Shaping a minibinder against a HEPN domain protein

The surface covered by the binder is a patch of helices and neighboring loops on a HEPN domain protein from Thermoproteaceae. All structures and binding effects here are inferred by computation, not observed.

Target sequence: MSLEVAEEYLKRAEEYLKAARTLLGEGLYNAAAVSAEIAAQLSVKALLIKLGVEPPRTHAVRTLLGVVAKYLGGEAADFAAQYRRELIILEDARSLGQYGVPGVDRERAEIAVKTAEAVVDLVKRLWSR

Starting binder, 63 residues: MTFTFEEALRRAREGTPESAEYMLAFFRAAGSELIDRFKEEFPDAYAEMQLQVAELIERRRAA

Modelled complex:
Amino acid sequence: MSLEVAEEYLKRAEEYLKAARTLLGEGLYNAAAVSAEIAAQLSVKALLIKLGVEPPRTHAVRTLLGVVAKYLGGEAADFAAQYRRELIILEDARSLGQYGVPGVDRERAEIAVKTAEAVVDLVKRLWSR
Amino acid sequence: MTFTFEEALRRAREGTPESAEYMLAFFRAAGSELIDRFKEEFPDAYAEMQLQVAELIERRRAA
């Protein structure tokens, strides 16, 4: 995996984050939350690829942040602890709306998008280390 | 409007303005079961469809 691949992942993550904000503003809350989760996981995977680490085949953002913490130290772990509840909401976005239960409401979609923004910001801060 | 997996997949791959219109209607009107099955069976196409729909919404707001 190369720096070019890592940069492509980050660019893709930013595209999904922009889409998530647009979908949220249109009231498409399930789609907004899913786009936000994709943005977050791709951004953390981008950072792992930059470090030369094969990303786990997981969608769990907290797991990916745990791997980052092994290589870059405590800021990623502190973030995951501080945003634990919000990251759970974000991780659940892919499965909500199935089984006949109303999916992601406005509040959860807003949390998902805001949390994804924070994850992408964290990745960008750690990118130069 | 009647939605099928085959048509949704075709539209998601085309990326035209007409395809984005179909995809927006798909997100708004197709039953949750059909959308969830599409998401499970064609996750990459579903993800791409979200980008296309978001772009359509942005263009409509700019007009």

Each step mutates the parent, the best design so far, and is judged against it. Mutated residues belong to the binder, and their contact partners to the target.

Problem. Binder Lys39 in helix 3 hydrogen-bonds to the target's Arg94 backbone, and Ala47 in helix 4 packs on Tyr16, with a backbone hydrogen bond. What does Lys39Glu+Ala47Lys do?

Solution. The predicted effect is negative, and no reliable pose emerges. A long lysine may crowd Tyr16, though the mutations are not tested separately. The parent stays.

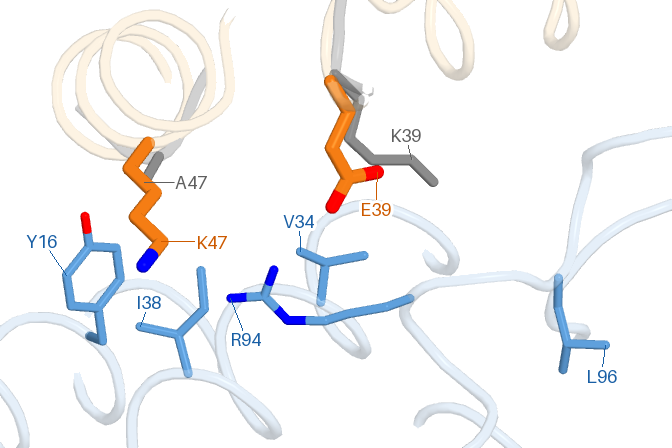
Lys39Glu+Ala47Lys is overlaid on the parent's pose near target Tyr16 and Arg94, with old side chains gray, new ones orange and target residues blue. Each close-up shows one of several predicted models, with close polar atoms joined by dashes; only those that persist from model to model count as bonds in the text.

Problem. Leu24 in helix 2 grazes target Leu28, while Asp36 in helix 3 rests on Gln98. How does Leu24Tyr+Asp36Asn fare?

Solution. Computed binding goes up sharply, and this becomes the parent. The pose shifts, costing binder Arg28 its salt bridge to target Glu26. Tyr24 packs on Glu26 and Leu28 and hydrogen-bonds to Glu26, while Asn36 lies against Arg94 and bonds to its backbone. Both supply hydrogen-bond donors that the old side chains lack, so both may help.

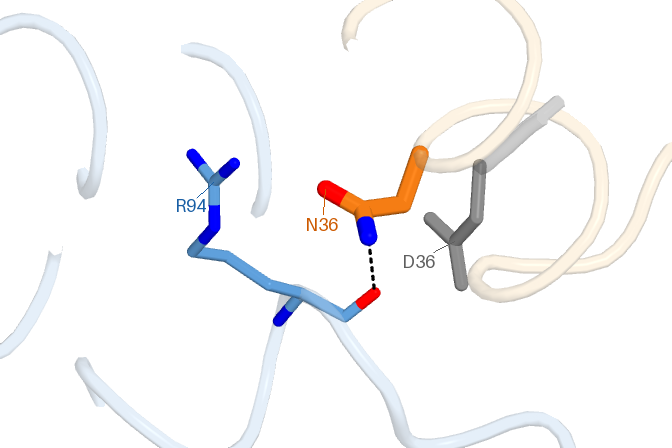
Asp36Asn is shown beside target Arg94, with the old binder overlaid on the new pose.

Problem. Binder Arg28 now contacts target Leu28 and the Glu26 backbone, Asn36 holds Arg94, and Lys39 packs on Ile38 near Arg94. What follows from Arg28Lys+Asn36Gln+Lys39Leu?

Solution. The modelled interface improves, and all three are kept. In another shifted pose, Lys28 retains Leu28, Gln36 keeps the backbone bond while reaching Ser95 and Gln98, and Leu39 packs on Val34 and Arg94. Removing a positive charge beside Arg94 plausibly contributes.

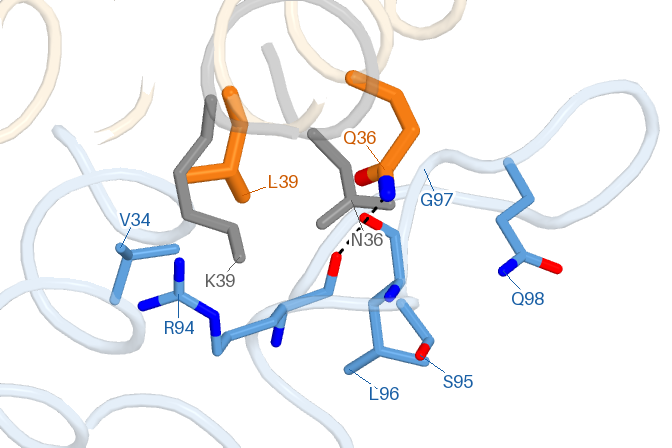
Asn36Gln+Lys39Leu is shown near target Val34, Arg94 and Gln98, with the old binder overlaid on the new pose.

Problem. In helix 3, Ser32 touches target Gly97 and bonds to its backbone, while Ile35 and Glu40 have no lasting contacts. What about Ser32Arg+Ile35Val+Glu40Asp?

Solution. It scores above the parent and replaces it. Arg32 reaches Pro102, Asp40 brushes Arg94, and Val35 still has no partner. Longer reach along the target's loop may help, but the credit cannot be divided.

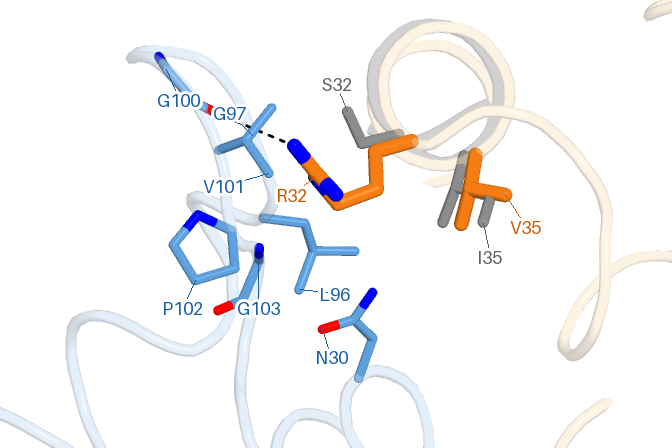
Ser32Arg+Ile35Val is shown near target Gly97 and Pro102.

Problem. In helix 4, Pro43 skims target Arg94, Gln50 packs on Leu23, Val34 and Ser35 and bonds to the Ala31 backbone, and Glu58 hydrogen-bonds to Thr22. How does Pro43Trp+Gln50Ser+Glu58Tyr compare?

Solution. Predicted binding is much weaker, so the parent stays. Trp43 gains packing on Ile38 and Arg94, but Tyr58 loses Thr22, and Ser50 makes only a hydrogen bond to Ser35. Serine probably leaves this largely nonpolar pocket underfilled.

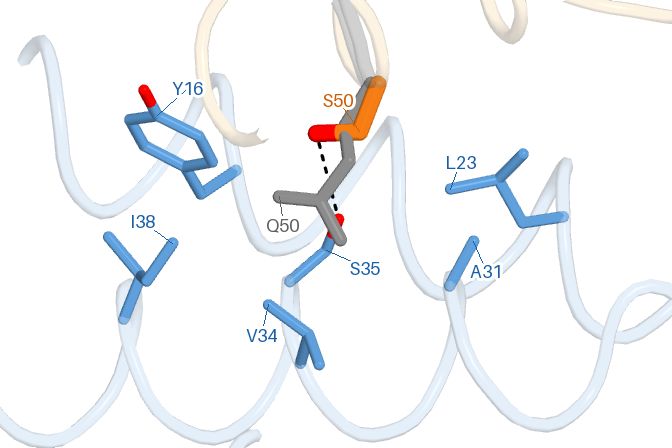
Gln50Ser is shown among target Leu23, Ala31, Val34 and Ser35.

Problem. Gln50 occupies that same pocket, and Thr2, in a loop, has no steady contact. What does Thr2Asn+Gln50Leu do?

Solution. Computed binding goes up, and both are carried forward. Leu50 gives up the hydrogen bond and packs on target Leu23, Ala31, Val34 and Ser35. Since Asn2 stays off the interface, a better hydrophobic fit is the likely cause.

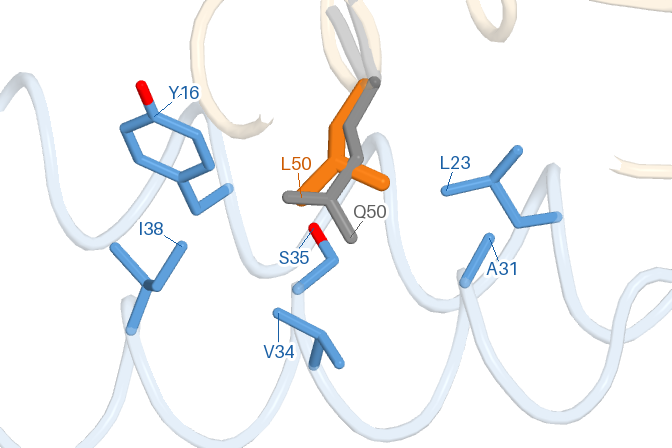
Gln50Leu is shown among target Leu23, Ala31, Val34 and Ser35.

Problem. Arg32 now bonds to the target's Val101 backbone and packs on Pro102 and Gly103. Ala54 in helix 4 sits against Ala19 and Thr22, and Glu58 holds Thr22. How does Arg32Asn+Ala54Asp+Glu58Tyr fare?

Solution. The predicted effect is strongly negative, with no dependable pose, and the variant is dropped. Burying aspartate where a methyl group fits is a plausible cost, although the other mutations may share the blame.

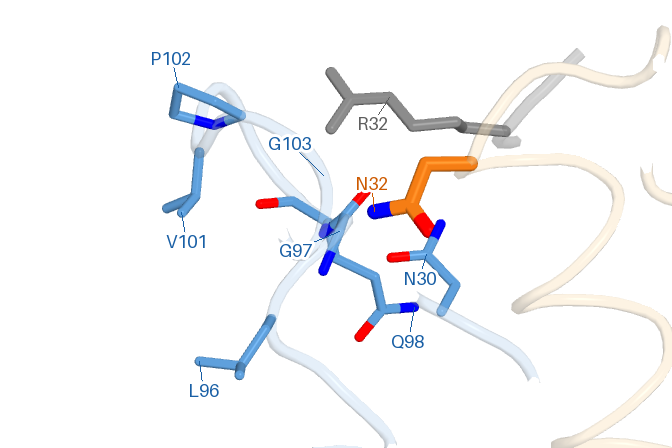
Arg32Asn is overlaid on the parent's pose near target Val101, Pro102 and Gly103.

Problem. Pro43 lightly touches target Arg94, and Ile57 in helix 4 packs on Thr22 and Glu26. What results from Pro43Tyr+Ile57Tyr?

Solution. It scores far below the parent, which stays. The binder cannot be placed with confidence, so contacts offer no explanation. Either ring might be too bulky for its site.

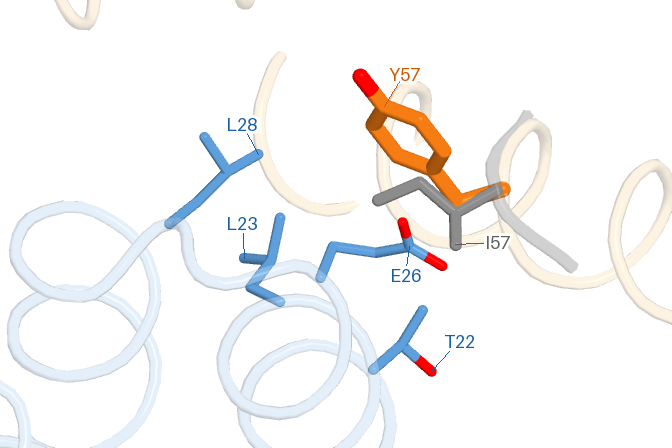
Ile57Tyr is shown near target Thr22 and Glu26.

Problem. Tyr24 engages target Glu26 and Leu28, Ile57 lies on Thr22 and Glu26, and Glu58 bonds to Thr22. What about Tyr24Asn+Ile57Asn+Glu58Leu?

Solution. Computed binding goes down steeply, the pose is uncertain, and nothing is kept. Short, polar asparagines probably cannot replace the packing around Glu26, and leucine cannot hydrogen-bond to Thr22.

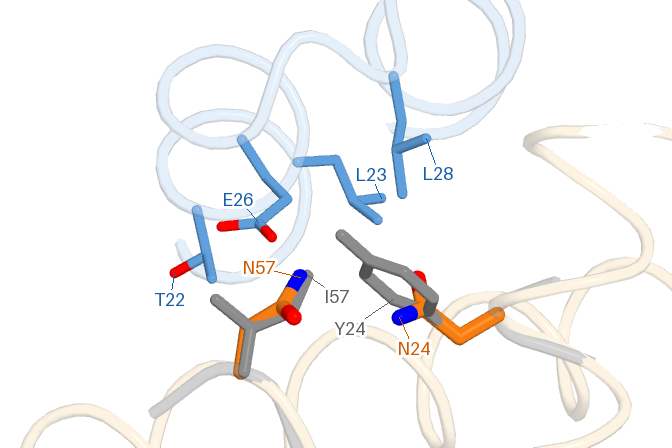
Tyr24Asn+Ile57Asn is overlaid on the parent's pose near target Thr22, Glu26 and Leu28.

Problem. Phe27 in helix 2 covers target Leu28 and Ala31, Leu51 in helix 4 packs on Glu15 and Tyr16, and Glu58 holds Thr22. How does Phe27Leu+Leu51Met+Glu58Lys compare?

Solution. Predicted binding is essentially unchanged, and the parent stays. Leu27 keeps Ala31, Met51 keeps both partners, and Lys58 only brushes Thr22. Hydrophobic substitutes seem tolerated at 27 and 51, and the Glu58 hydrogen bond looks dispensable.

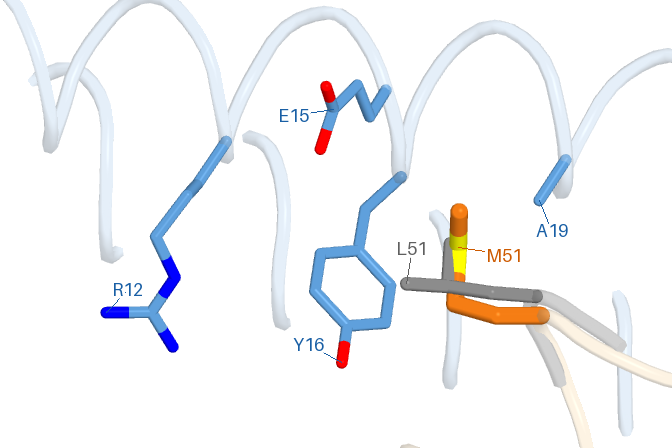
Leu51Met is shown beside target Glu15 and Tyr16.

Problem. Lys28 in helix 2 rests on target Leu28, and Leu50 fills the pocket between Leu23 and Val34. What does Lys28Pro+Leu50Asn do?

Solution. The modelled interface deteriorates greatly, so neither is kept. Pro28 hardly reaches Leu28. Asn50 retains Leu23 and Ala31 and bonds to Ser35, but loses Val34. As with serine, a hydrogen bond seems a poor trade for packing, and proline may also disturb the helix.

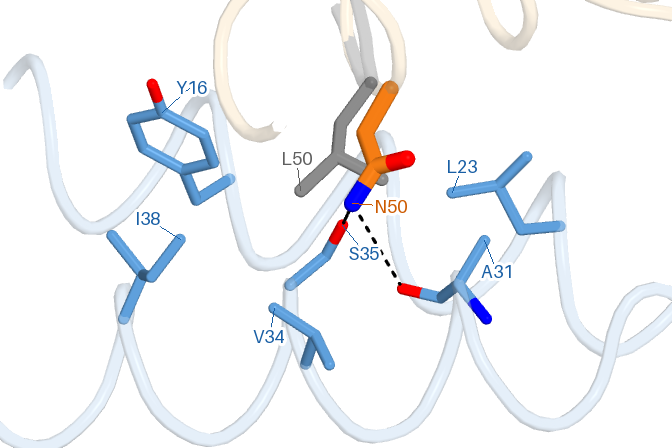
Leu50Asn is shown among target Leu23, Ala31, Val34 and Ser35.

Problem. Arg32 lies along target Val101 to Gly103, and Leu51 touches Glu15 and Tyr16. Arg61 in helix 4 forms a salt bridge with Glu26 and bonds to the Gly25 backbone. What follows from Arg32Gln+Leu51Met+Arg61Lys?

Solution. It scores below the parent and is set aside. Gln32 touches Gly97 and bonds to the Leu96 and Gly103 backbones, Met51 keeps its partners, and Lys61 has no steady contact. Losing arginine's reach and branched hydrogen bonding at 61 may matter most.

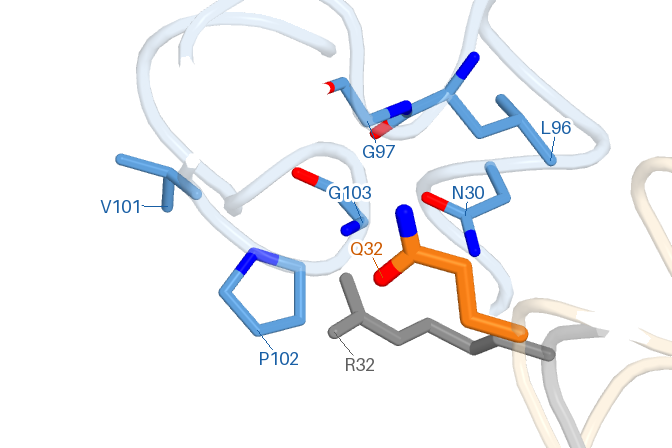
Arg32Gln is shown near target Leu96, Gly97 and Gly103.

Problem. Phe27 packs on target Leu28 and Ala31, Leu51 on Glu15 and Tyr16, and Glu58 on Thr22. How does Phe27Asp+Leu51Arg+Glu58Phe fare?

Solution. Predicted binding is far weaker, without a trustworthy pose, and the parent stays. Since hydrophobic replacements at 27 and 51 appear acceptable, charge at these packing sites is a likely cause.

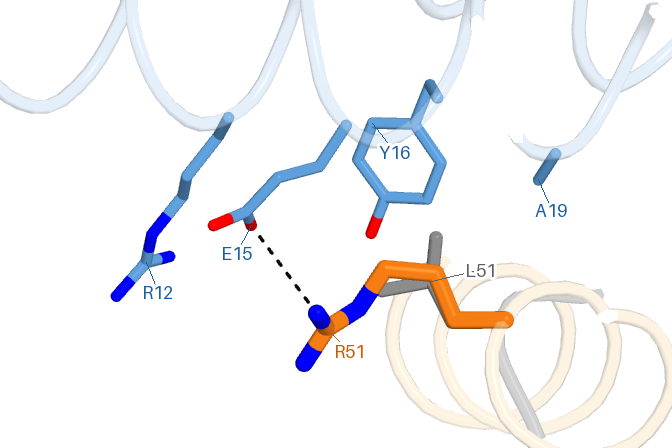
Leu51Arg is shown near target Arg12, Glu15 and Tyr16.

Problem. Tyr24 contacts target Glu26 and Leu28, Leu39 packs on Val34 and Arg94, and Ala54 meets Ala19 and Thr22. What about Tyr24His+Leu39Gln+Ala54Thr?

Solution. The predicted effect is negative, and none is retained. His24 keeps the Glu26 hydrogen bond without the packing, Gln39 trades its packing for a bond to the Arg94 backbone, and Thr54 keeps both partners. Binder Phe27 also loses Ala31, and Leu50 loses Val34, suggesting a looser fit.

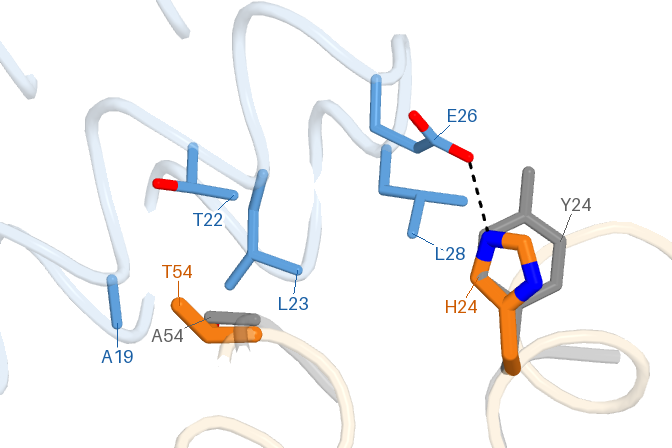
Tyr24His+Ala54Thr is shown near target Ala19, Thr22, Glu26 and Leu28.

Problem. Binder Ala12 and Arg13 in helix 1 and Met23 in helix 2 have no lasting target contacts. What does Ala12Leu+Arg13Ala+Met23Leu do?

Solution. The modelled interface improves, giving a new parent. None of the new residues engages the target, so direct contacts do not explain it. Binder Arg32 gains Gly97 and Leu50 gains Tyr16, while Leu39 loses Val34, perhaps because the binder's helices settle differently.

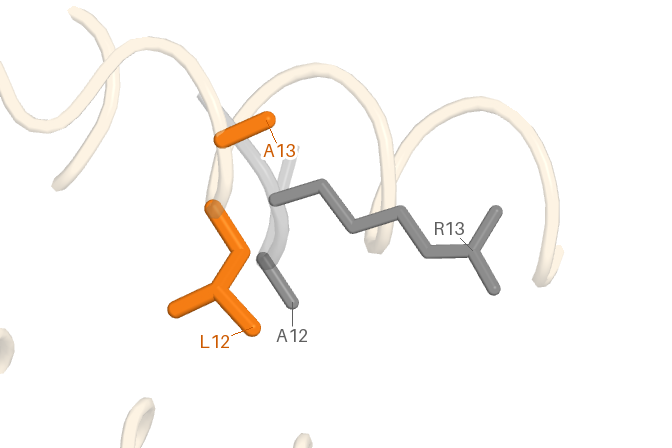
Ala12Leu+Arg13Ala is shown with no target residue close enough to draw.

Problem. Gln36 now bonds to the target's Arg94 and Gly97 backbones and packs on Gly97 and Gln98, while Leu50 fills its pocket. How does Gln36Asp+Leu50Arg compare?

Solution. Computed binding goes down heavily, no credible pose emerges, and the parent stays. Aspartate cannot donate hydrogen bonds to backbone carbonyls, and arginine probably forces bulk and charge into a nonpolar site.

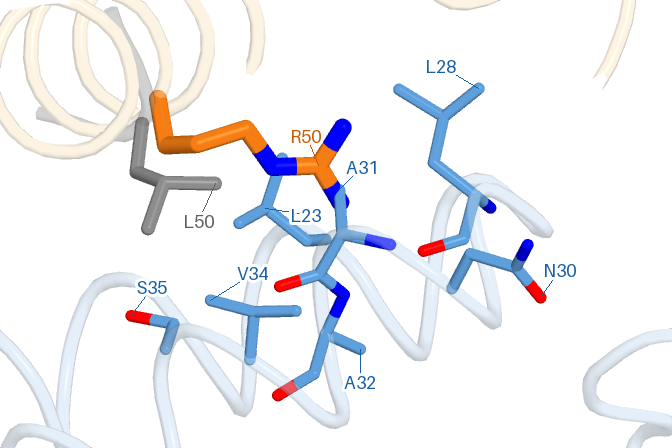
Leu50Arg is overlaid on the parent's pose near target Leu23, Ala31 and Val34.

Problem. Binder Ala13 is off the interface, while Arg32 contacts target Gly97 and Val101 to Gly103. What results from Ala13Arg+Arg32Glu?

Solution. It scores about level with the parent, which stays. Arg13 finds no partner, Glu32 makes only a bond to the Gly103 backbone, and binder Gln36 loses its Gly97 bond. Position 32 apparently does not require positive charge.

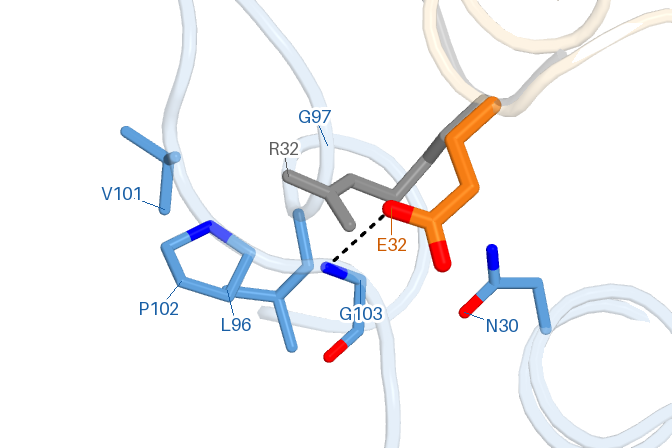
Arg32Glu is shown near target Gly97, Pro102 and Gly103.

The best design is the one produced by Ala12Leu+Arg13Ala+Met23Leu. It scores far above the start, with a confidently predicted interface.

Final binder: MNFTFEEALRRLAEGTPESAEYLYAFFKAAGRELVQRFLDEFPDAYAEMLLQVAELIERRRAA

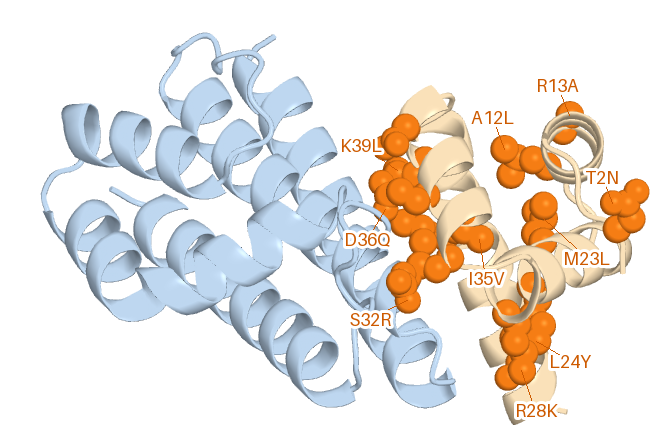
The final complex shows the target in pale blue and the binder in pale orange, with side chains that differ from the start as orange spheres.

The predictions favor leucine at binder position 50, filling the pocket of target Tyr16, Leu23, Ala31, Val34 and Ser35. Around it they favor hydrophobic side chains at 27, 39, 51 and 57, and small alanines at 47 and 54. Target Glu26 is well served by binder Tyr24 and Arg61, and the loop backbone from Arg94 to Gly97 by a neutral amide at 36. Positions 32 and 58 look more permissive.

The predictions disfavor short polar residues at 50, charge at 27, 47, 50, 51 or 54, aspartate at 36, and proline at 28. Because every step combines mutations, each single-position preference remains an inference.